# Designing a nanobody against a phage helix-turn-helix protein

A largely helical surface that mixes leucine, methionine and tyrosine with charged residues poses a chemical problem: a binder has to cover the greasy side chains without stranding the charges away from water. Here that surface belonged to a helix-turn-helix DNA binding domain protein from an unclassified Caudoviricetes phage.

Target sequence, possibly one domain of the protein: MYDHAEAARRRIVMRAAEGGILGRKYAELANMLMSGPDSPLRTSALKKLADSCDNAIALAERVRQSRGNSSRNPRSPGQTNG

Starting nanobody: EVQLVESGGGLVKPGGSLRLSCAASGFTFSSYIMFWFRQAPGKEREFVSAIDDGGSTLYADSVKGRFTISRDNAKNSLYLQMNSLRAEDTAVYYCVTVAEYRGIKSPYWGQGTLVTVSS

A model of the two together, with the target as the first chain:
């Protein structure tokens, strides 16, 4: 049986490896959500989380390339792949 | 800046009730899934409940039937009604979301509110 929630979690973990501290925060939340019960809502939450993770990491990379800094997170959580 | 501030925790006897609140600011509250997590003394944080932007809910098996999550988008507030409380519900309860700040979405956690269920 295909487990859509696990697939979404794995997508987040794979993408998060490219995102430094931000990616680790996404992976942590995804793994904690897997401790909840199986349901369509949990699956939907994980899929939305995966989309947000992809977009956030992609956006952070574009901002770094265009300005040399992220969009001024004053407490920058450390290096993100750069 | 994104802020999540929990309140409503306290000391209550087994069988009692409490209502937790989470005041949210710095993001478009109505557009995001909201979560409650908890951490009991000496244990790892665990999922309690979630509510999405359409009002669909999810509960951990250990709280289903006793806890009710709700949101009031006009007040930017998330709630957890906790009934039939048991000693094992003793924990710090956290409000959690993924929210956008300066164009980047990130997970955010509140500071927590302590619920103690004790004779």
């Amino acid at each position: 049986m295909y487990d859509h929630a696990e697939a979404a979690r794995r997508r987040i973990v794979m993408r998060a490896a490219e995102g430094g501290i931000l990616g680790r925060k996404y992976a942590e939340l995804a793994n904690m959500l897997m401790s909840g019960p199986d349901s369509p809502l949990r699956t939907s939450a994980l899929k939305k989380l995966a989309d947000s993770c992809d977009n956030a990491i992609a956006l952070a990379e574009r901002v770094r390339q265009s300005r040399g800094n992220s969009s001024r997170n004053p407490r920058s959580p450390g290096q993100t792949n750069g | 800046e994104v802020q999540l501030v929990e309140s409503g925790g306290g000391l209550v006897k087994p069988g009692g009730s409490l209502r937790l609140s989470c005041a949210a600011s710095g993001f478009t509250f109505s557009s995001y899934i909201m979560f409650w997590f908890r951490q009991a003394p000496g244990k790892e944080r665990e999922f309690v409940s979630a509510i999405d932007d359409g009002g669909s809910t999810l509960y951990a098996d250990s709280v289903k039937g006793r806890f009710t999550i709700s949101r009031d988008n006009a007040k930017n507030s998330l709630y957890l009604q906790m009934n039939s409380l048991r000693a094992e519900d003793t924990a710090v309860y956290y409000c959690v979301t993924v929210a956008e700040y300066r164009g980047i979405k990130s997970p955010y956690w509140g500071q927590g509110t302590l619920v103690t269920v004790s004779s």

All structures were predicted, and each effect came from comparing modelled interfaces, with nothing measured. Numbering is sequential along each chain and follows no antibody scheme.

In the starting model, the binder's framework residues Phe37, Phe47 and Trp109 together covered target Leu29, Met32 and Leu33, while binder Arg45 formed a salt bridge with target Glu28. All three CDR loops added contacts. Each variant was made from the best nanobody so far, called the parent sequence.

## Ser106 to Asn

Ser106 in CDR3 only grazed target Leu22 and Tyr26. Relative to the parent sequence, the Asn variant was predicted to bind worse, and Ser stayed. The variant could not be placed reliably on the target, so its contacts were unknown. There may have been little room for a side chain larger than serine.

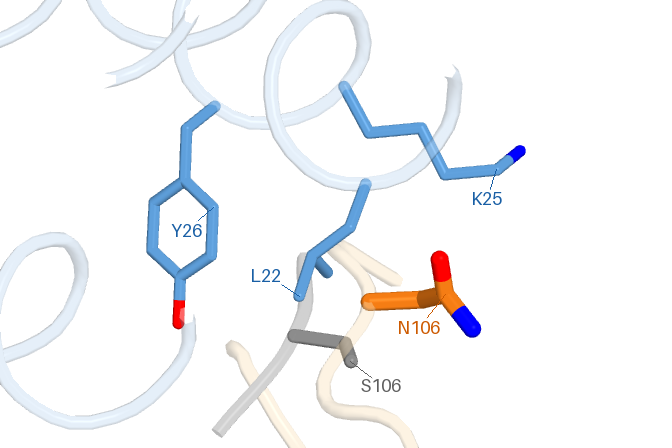
Ser106 to Asn near target Leu22, Lys25 and Tyr26, with the old side chain gray, the new one orange and target residues blue. Here and below, any dashes link polar atoms that lie close in one sampled model; the text counts only contacts that most of the models share.

## Leu58 to His and Arg102 to Gly

Leu58 in CDR2 rested against target Pro37, Leu41 and Arg42, whereas Arg102 in CDR3 had no consistent partner. Together the replacements seemed to hurt predicted binding, and both were dropped. No dependable binding arrangement emerged. A polar histidine may have suited the leucine's mostly nonpolar niche poorly, or glycine may have loosened CDR3, but this variant could not separate the two.

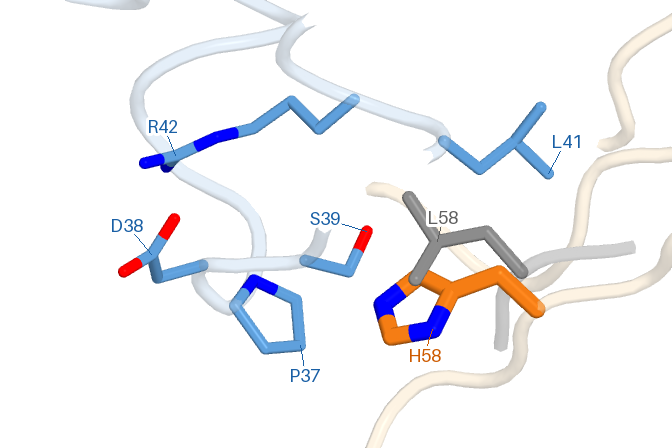
Leu58 to His, with target Pro37, Ser39, Leu41 and Arg42.

## Lys105 to Tyr

Lys105 in CDR3 made a backbone hydrogen bond to target Tyr26. With Tyr in its place, the binder was expected to grip about as well as before, and the parent sequence kept Lys. The tyrosine preserved the bond and leaned on target Ser52, but binder Ile104 lost its contact with target Ala60. The gain and loss may have cancelled.

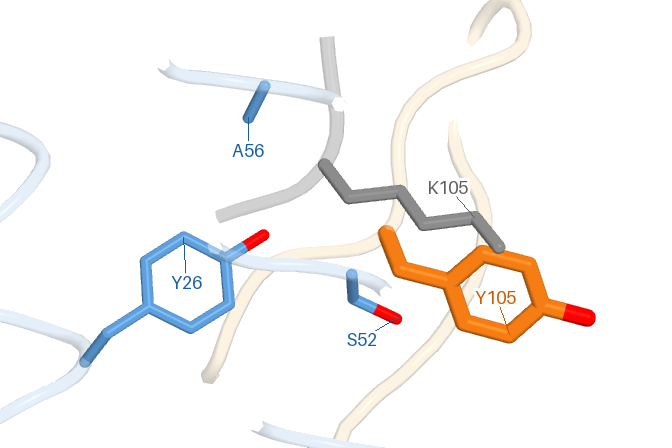
Lys105 to Tyr, with target Tyr26, Ser52 and Ala56.

## Val98 to Arg

Val98 in CDR3 sat against target Tyr26. Compared with the parent sequence, the Arg variant was modelled as a weaker binder and was set aside. Its position on the target was uncertain. A long, charged side chain was probably hard to accommodate where a compact hydrophobic one had been.

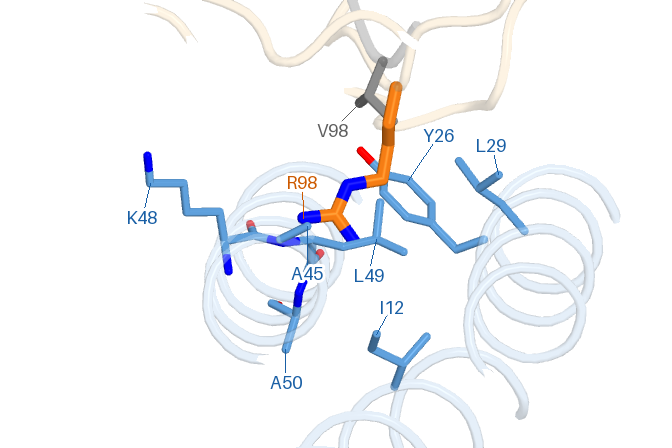
Val98 to Arg, with the variant laid onto the earlier design's pose near target Tyr26, Leu29, Lys48 and Leu49.

## Ser56 to Arg

Ser56 in CDR2 brushed target Leu41. Arg at this position appeared to help binding in the model and entered the parent sequence. It made only glancing contact with target Leu41 and Ser44. A long, flexible, polar side chain may have suited this water-exposed rim, though such light contacts explained little.

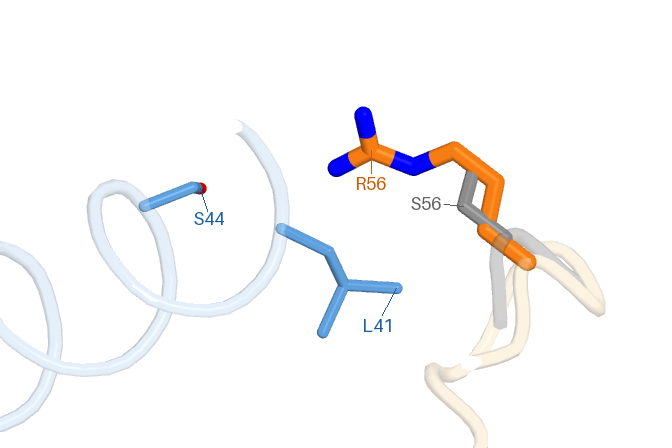
Ser56 to Arg, with target Leu41 and Ser44.

## Phe29 to Val

Phe29 in CDR1 made no lasting contact with the target. With Val there, the binder was predicted to grip better, and the replacement was carried forward. Valine did not engage the target either, so contacts did not explain the gain. An indirect effect on the shape of CDR1 was possible.

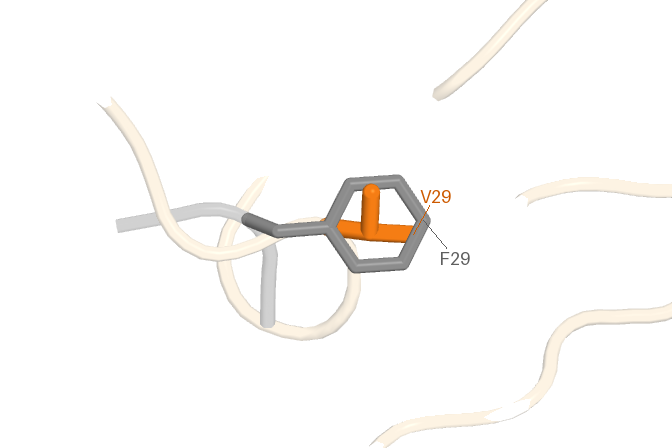
Phe29 to Val, with the old binder laid onto the new pose and no target residue close enough to draw.

## Arg102 to His

Arg102 in CDR3, still without a stable target partner, was now replaced alone. The His variant was predicted to bind about as well as the parent sequence, which retained Arg. Histidine also formed no regular contact. This tolerance made Leu58 to His the likelier cause of the earlier paired loss, although glycine at 102 was never tested separately.

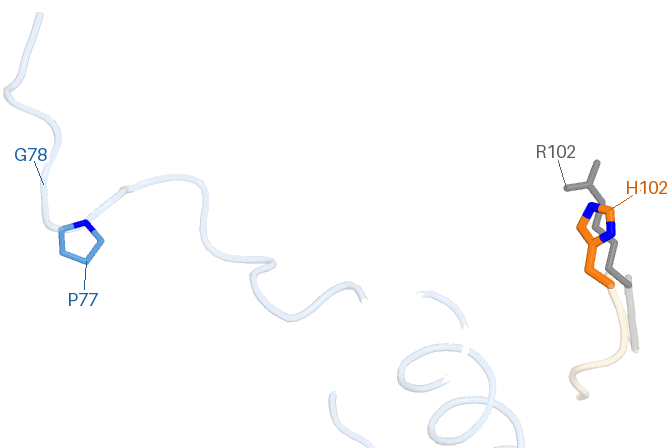
Arg102 to His, with target Pro77 and Gly78.

## Lys105 to Arg

This replacement kept the positive charge of Lys105, which had a backbone hydrogen bond to target Tyr26. It seemed to hurt computed binding and was not adopted. Arginine maintained the bond and met target Ser52, while binder Val98 gained a contact with target Leu49. These added contacts did not account for the decline.

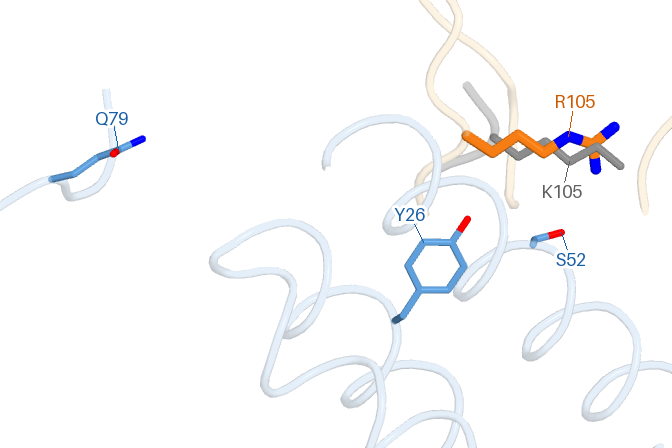
Lys105 to Arg, with target Tyr26, Ser52 and Gln79.

## Tyr101 to Thr

Tyr101 in CDR3 had no persistent contact with the target. With Thr there, the binder's predicted grip weakened, so Tyr remained. Threonine was likewise unengaged, but binder Pro107 came away from target Leu29. The aromatic ring may have supported the loop shape that held the proline in place.

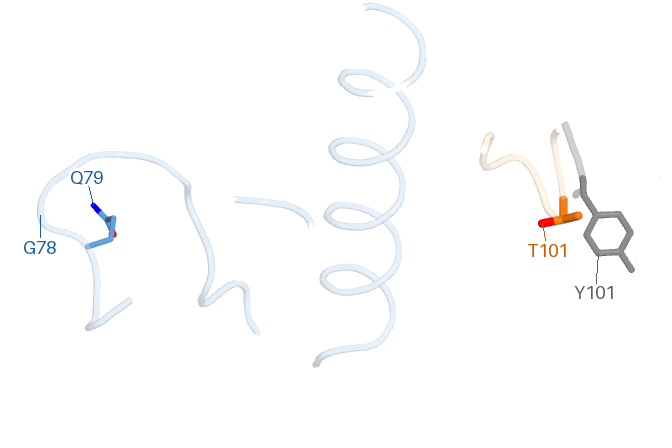
Tyr101 to Thr, with target Gly78 and Gln79.

## Ile104 to Gly

At this stage, Ile104 in CDR3 lay against target Leu59. Relative to the parent sequence, the Gly variant was predicted to bind far worse and was discarded. The model found no trustworthy placement for it. Glycine removed a hydrophobic side chain and allowed the backbone more freedom, and either could have caused the large loss.

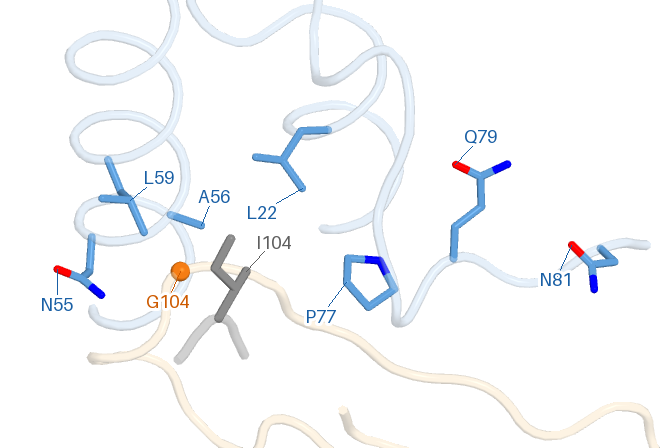
Ile104 to Gly, with target Leu22, Asn55, Ala56 and Leu59.

## Arg56 to Val

Arg56, introduced earlier in CDR2, lightly touched target Leu41. Replacing it with Val appeared to weaken modelled binding, and Arg was kept. Valine actually sat more firmly on target Leu41. Both results at this position suggested that arginine's reach or charge mattered more than close hydrophobic packing.

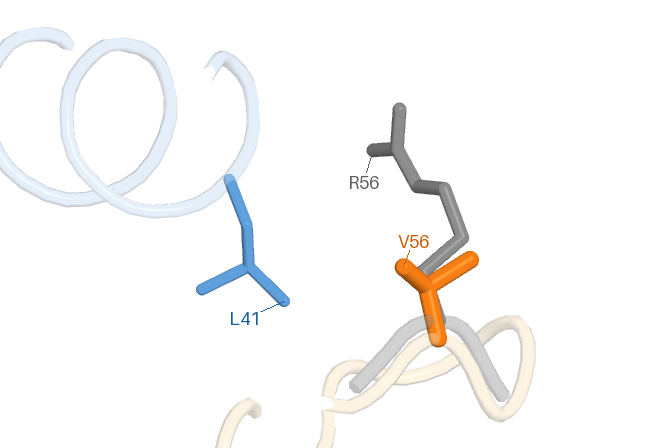
Arg56 to Val, with target Leu41.

## Ser31 to Asn and Tyr32 to Thr

Neither Ser31 nor Tyr32 in CDR1 was in regular contact with the target. With both replaced, the binder was expected to grip better, and the pair joined the parent sequence. The new residues also lacked stable partners, leaving the gain unexplained by contacts. CDR1 may have settled differently, but neither replacement could be credited alone.

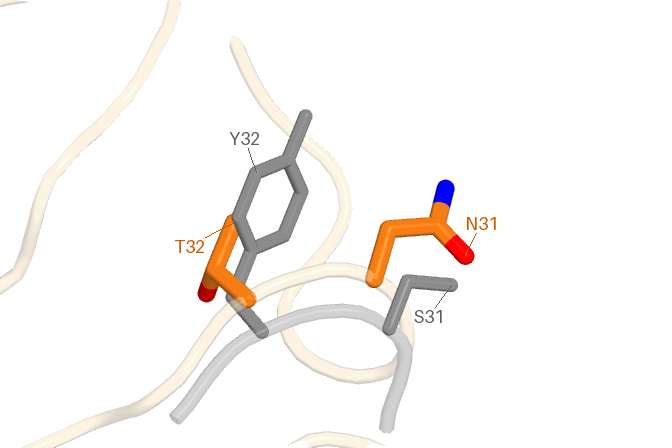
Ser31 to Asn and Tyr32 to Thr, with no target residue close enough to draw.

## Pro107 to Tyr

Pro107 in CDR3 nestled among target Lys25, Tyr26 and Leu29. The Tyr variant was computed to bind far worse than the parent sequence, so Pro stayed. No reliable complex was obtained. Proline's compact ring probably both fitted this patch and restrained the loop, roles that a bulky tyrosine was unlikely to fill.

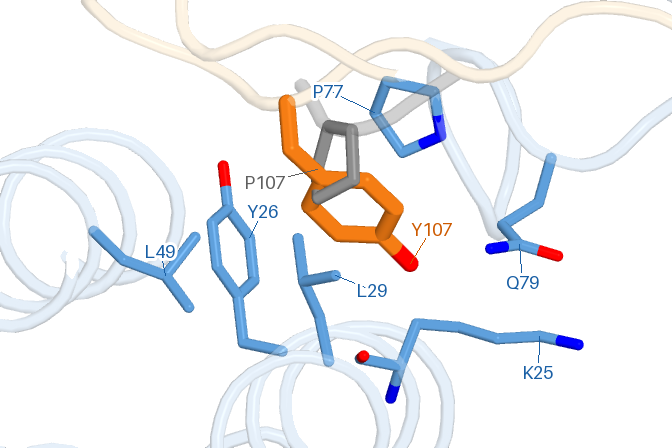
Pro107 to Tyr, with target Lys25, Tyr26, Leu29 and Leu49.

## Lys105 to Tyr in the updated parent sequence

Lys105 still made its backbone hydrogen bond to target Tyr26, now in a binder carrying Val29, Asn31, Thr32 and Arg56. Here Tyr seemed to hurt predicted binding and was left out. The bond survived, but the tyrosine no longer leaned on target Ser52. That difference may have contributed, and the once neutral replacement appeared to depend on the rest of the sequence.

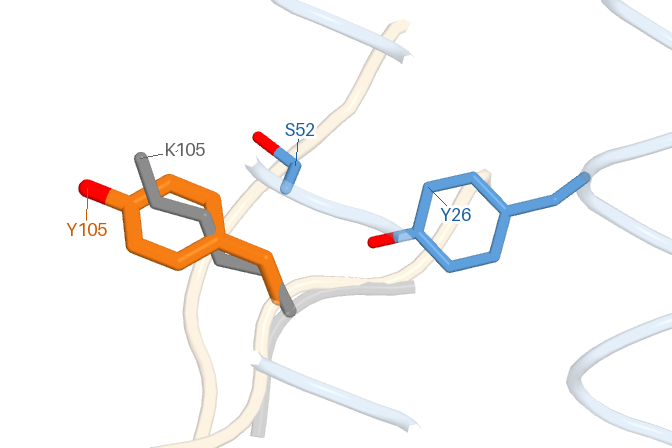
Lys105 to Tyr, with target Tyr26 and Ser52.

## Thr57 to Phe

Thr57 in CDR2 skimmed target Leu41. With Phe there, the modelled grip was about the same, and the parent sequence went unchanged. The ring made similarly faint contact with that leucine, so it probably buried little additional hydrophobic surface.

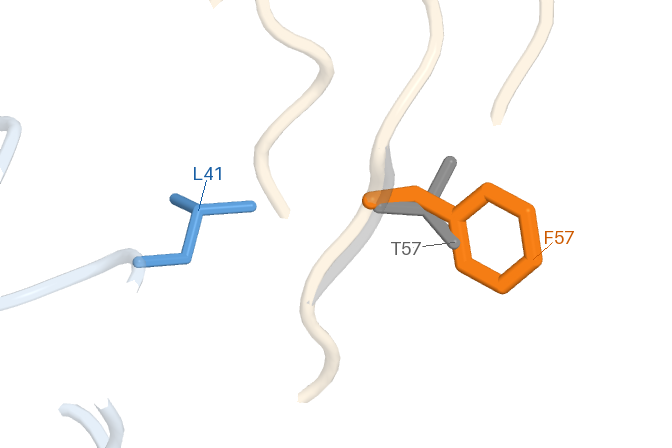
Thr57 to Phe, with target Leu41.

## Gly103 to Ile

Gly103 in CDR3 just reached target Leu59. Relative to the parent sequence, the Ile variant was predicted to bind less well and was not retained. The new side chain pressed against target Leu59, but neighbouring binder Ile104 lost its contact with target Ala56. A branched residue may have restricted a turn that positioned that neighbour.

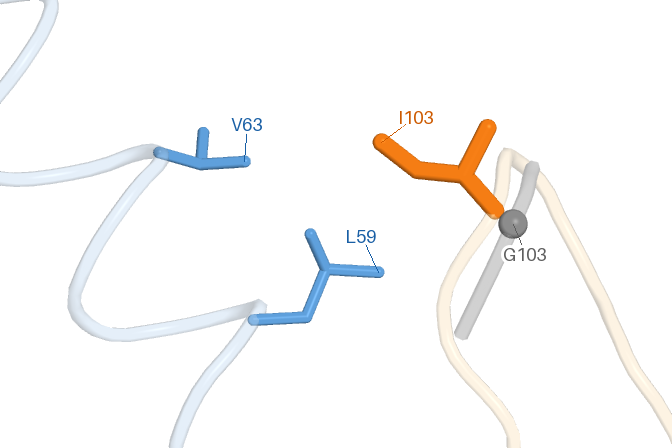
Gly103 to Ile, with target Leu59 and Val63.

## Ser106 to Tyr

Ser106 in CDR3 now made light contact with target Leu22, Lys25 and Tyr26. The Tyr replacement seemed to hurt binding in the model, and Ser was retained. The ring settled on target Leu22, while binder Pro107 lost touch with target Leu29. As with Asn, the larger side chain may have crowded this stretch of the loop.

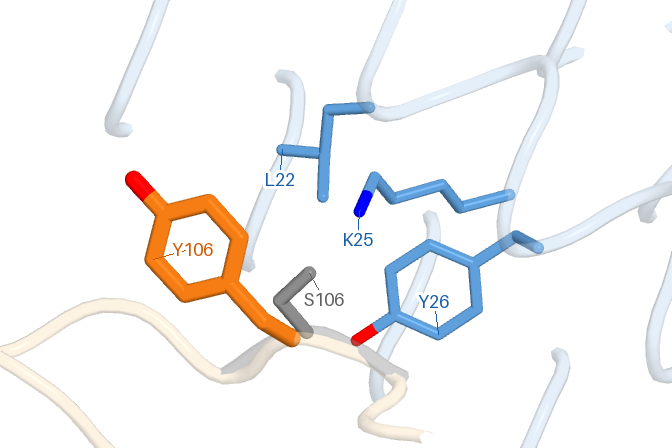
Ser106 to Tyr, with target Leu22, Lys25 and Tyr26.

## The final design

The best design carried Phe29 to Val, Ser31 to Asn, Tyr32 to Thr and Ser56 to Arg. It was predicted to bind far better than the starting nanobody, and its interface was modelled with confidence.

Final sequence: EVQLVESGGGLVKPGGSLRLSCAASGFTVSNTIMFWFRQAPGKEREFVSAIDDGGRTLYADSVKGRFTISRDNAKNSLYLQMNSLRAEDTAVYYCVTVAEYRGIKSPYWGQGTLVTVSS

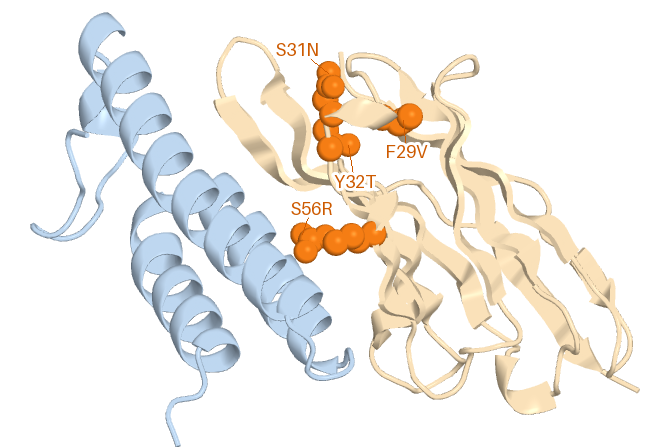
The whole final complex, with the target pale blue, the binder pale orange and side chains that differ from the start as orange spheres.

## What this target wants from a binder

The predictions favored a broad hydrophobic face. Binder Phe35, Phe37, Phe47, Val96 and Trp109 covered target Leu29, Met32 and Leu33, beside the salt bridge from binder Arg45 to target Glu28. None of these was replaced, so their importance was inferred from contacts alone.

In the loops, the models favored a compact proline at 107 against target Lys25, Tyr26 and Leu29, and a hydrophobic isoleucine at 104 against target Ala56, Leu59 and Ala60. Replacing either caused the largest predicted losses. Leucine probably suited position 58, against target Pro37, Ser39, Leu41 and Arg42. At 105, the backbone bond to target Tyr26 survived every replacement, but none improved on lysine.

The predictions argued against enlarging binder Gly103 or Ser106, putting arginine at 98 or trimming Tyr101 to threonine, and added contacts did not reliably help. They favored keeping CDR3 intact and adjusting the periphery, with arginine at 56, valine at 29, and the Asn31 and Thr32 pair.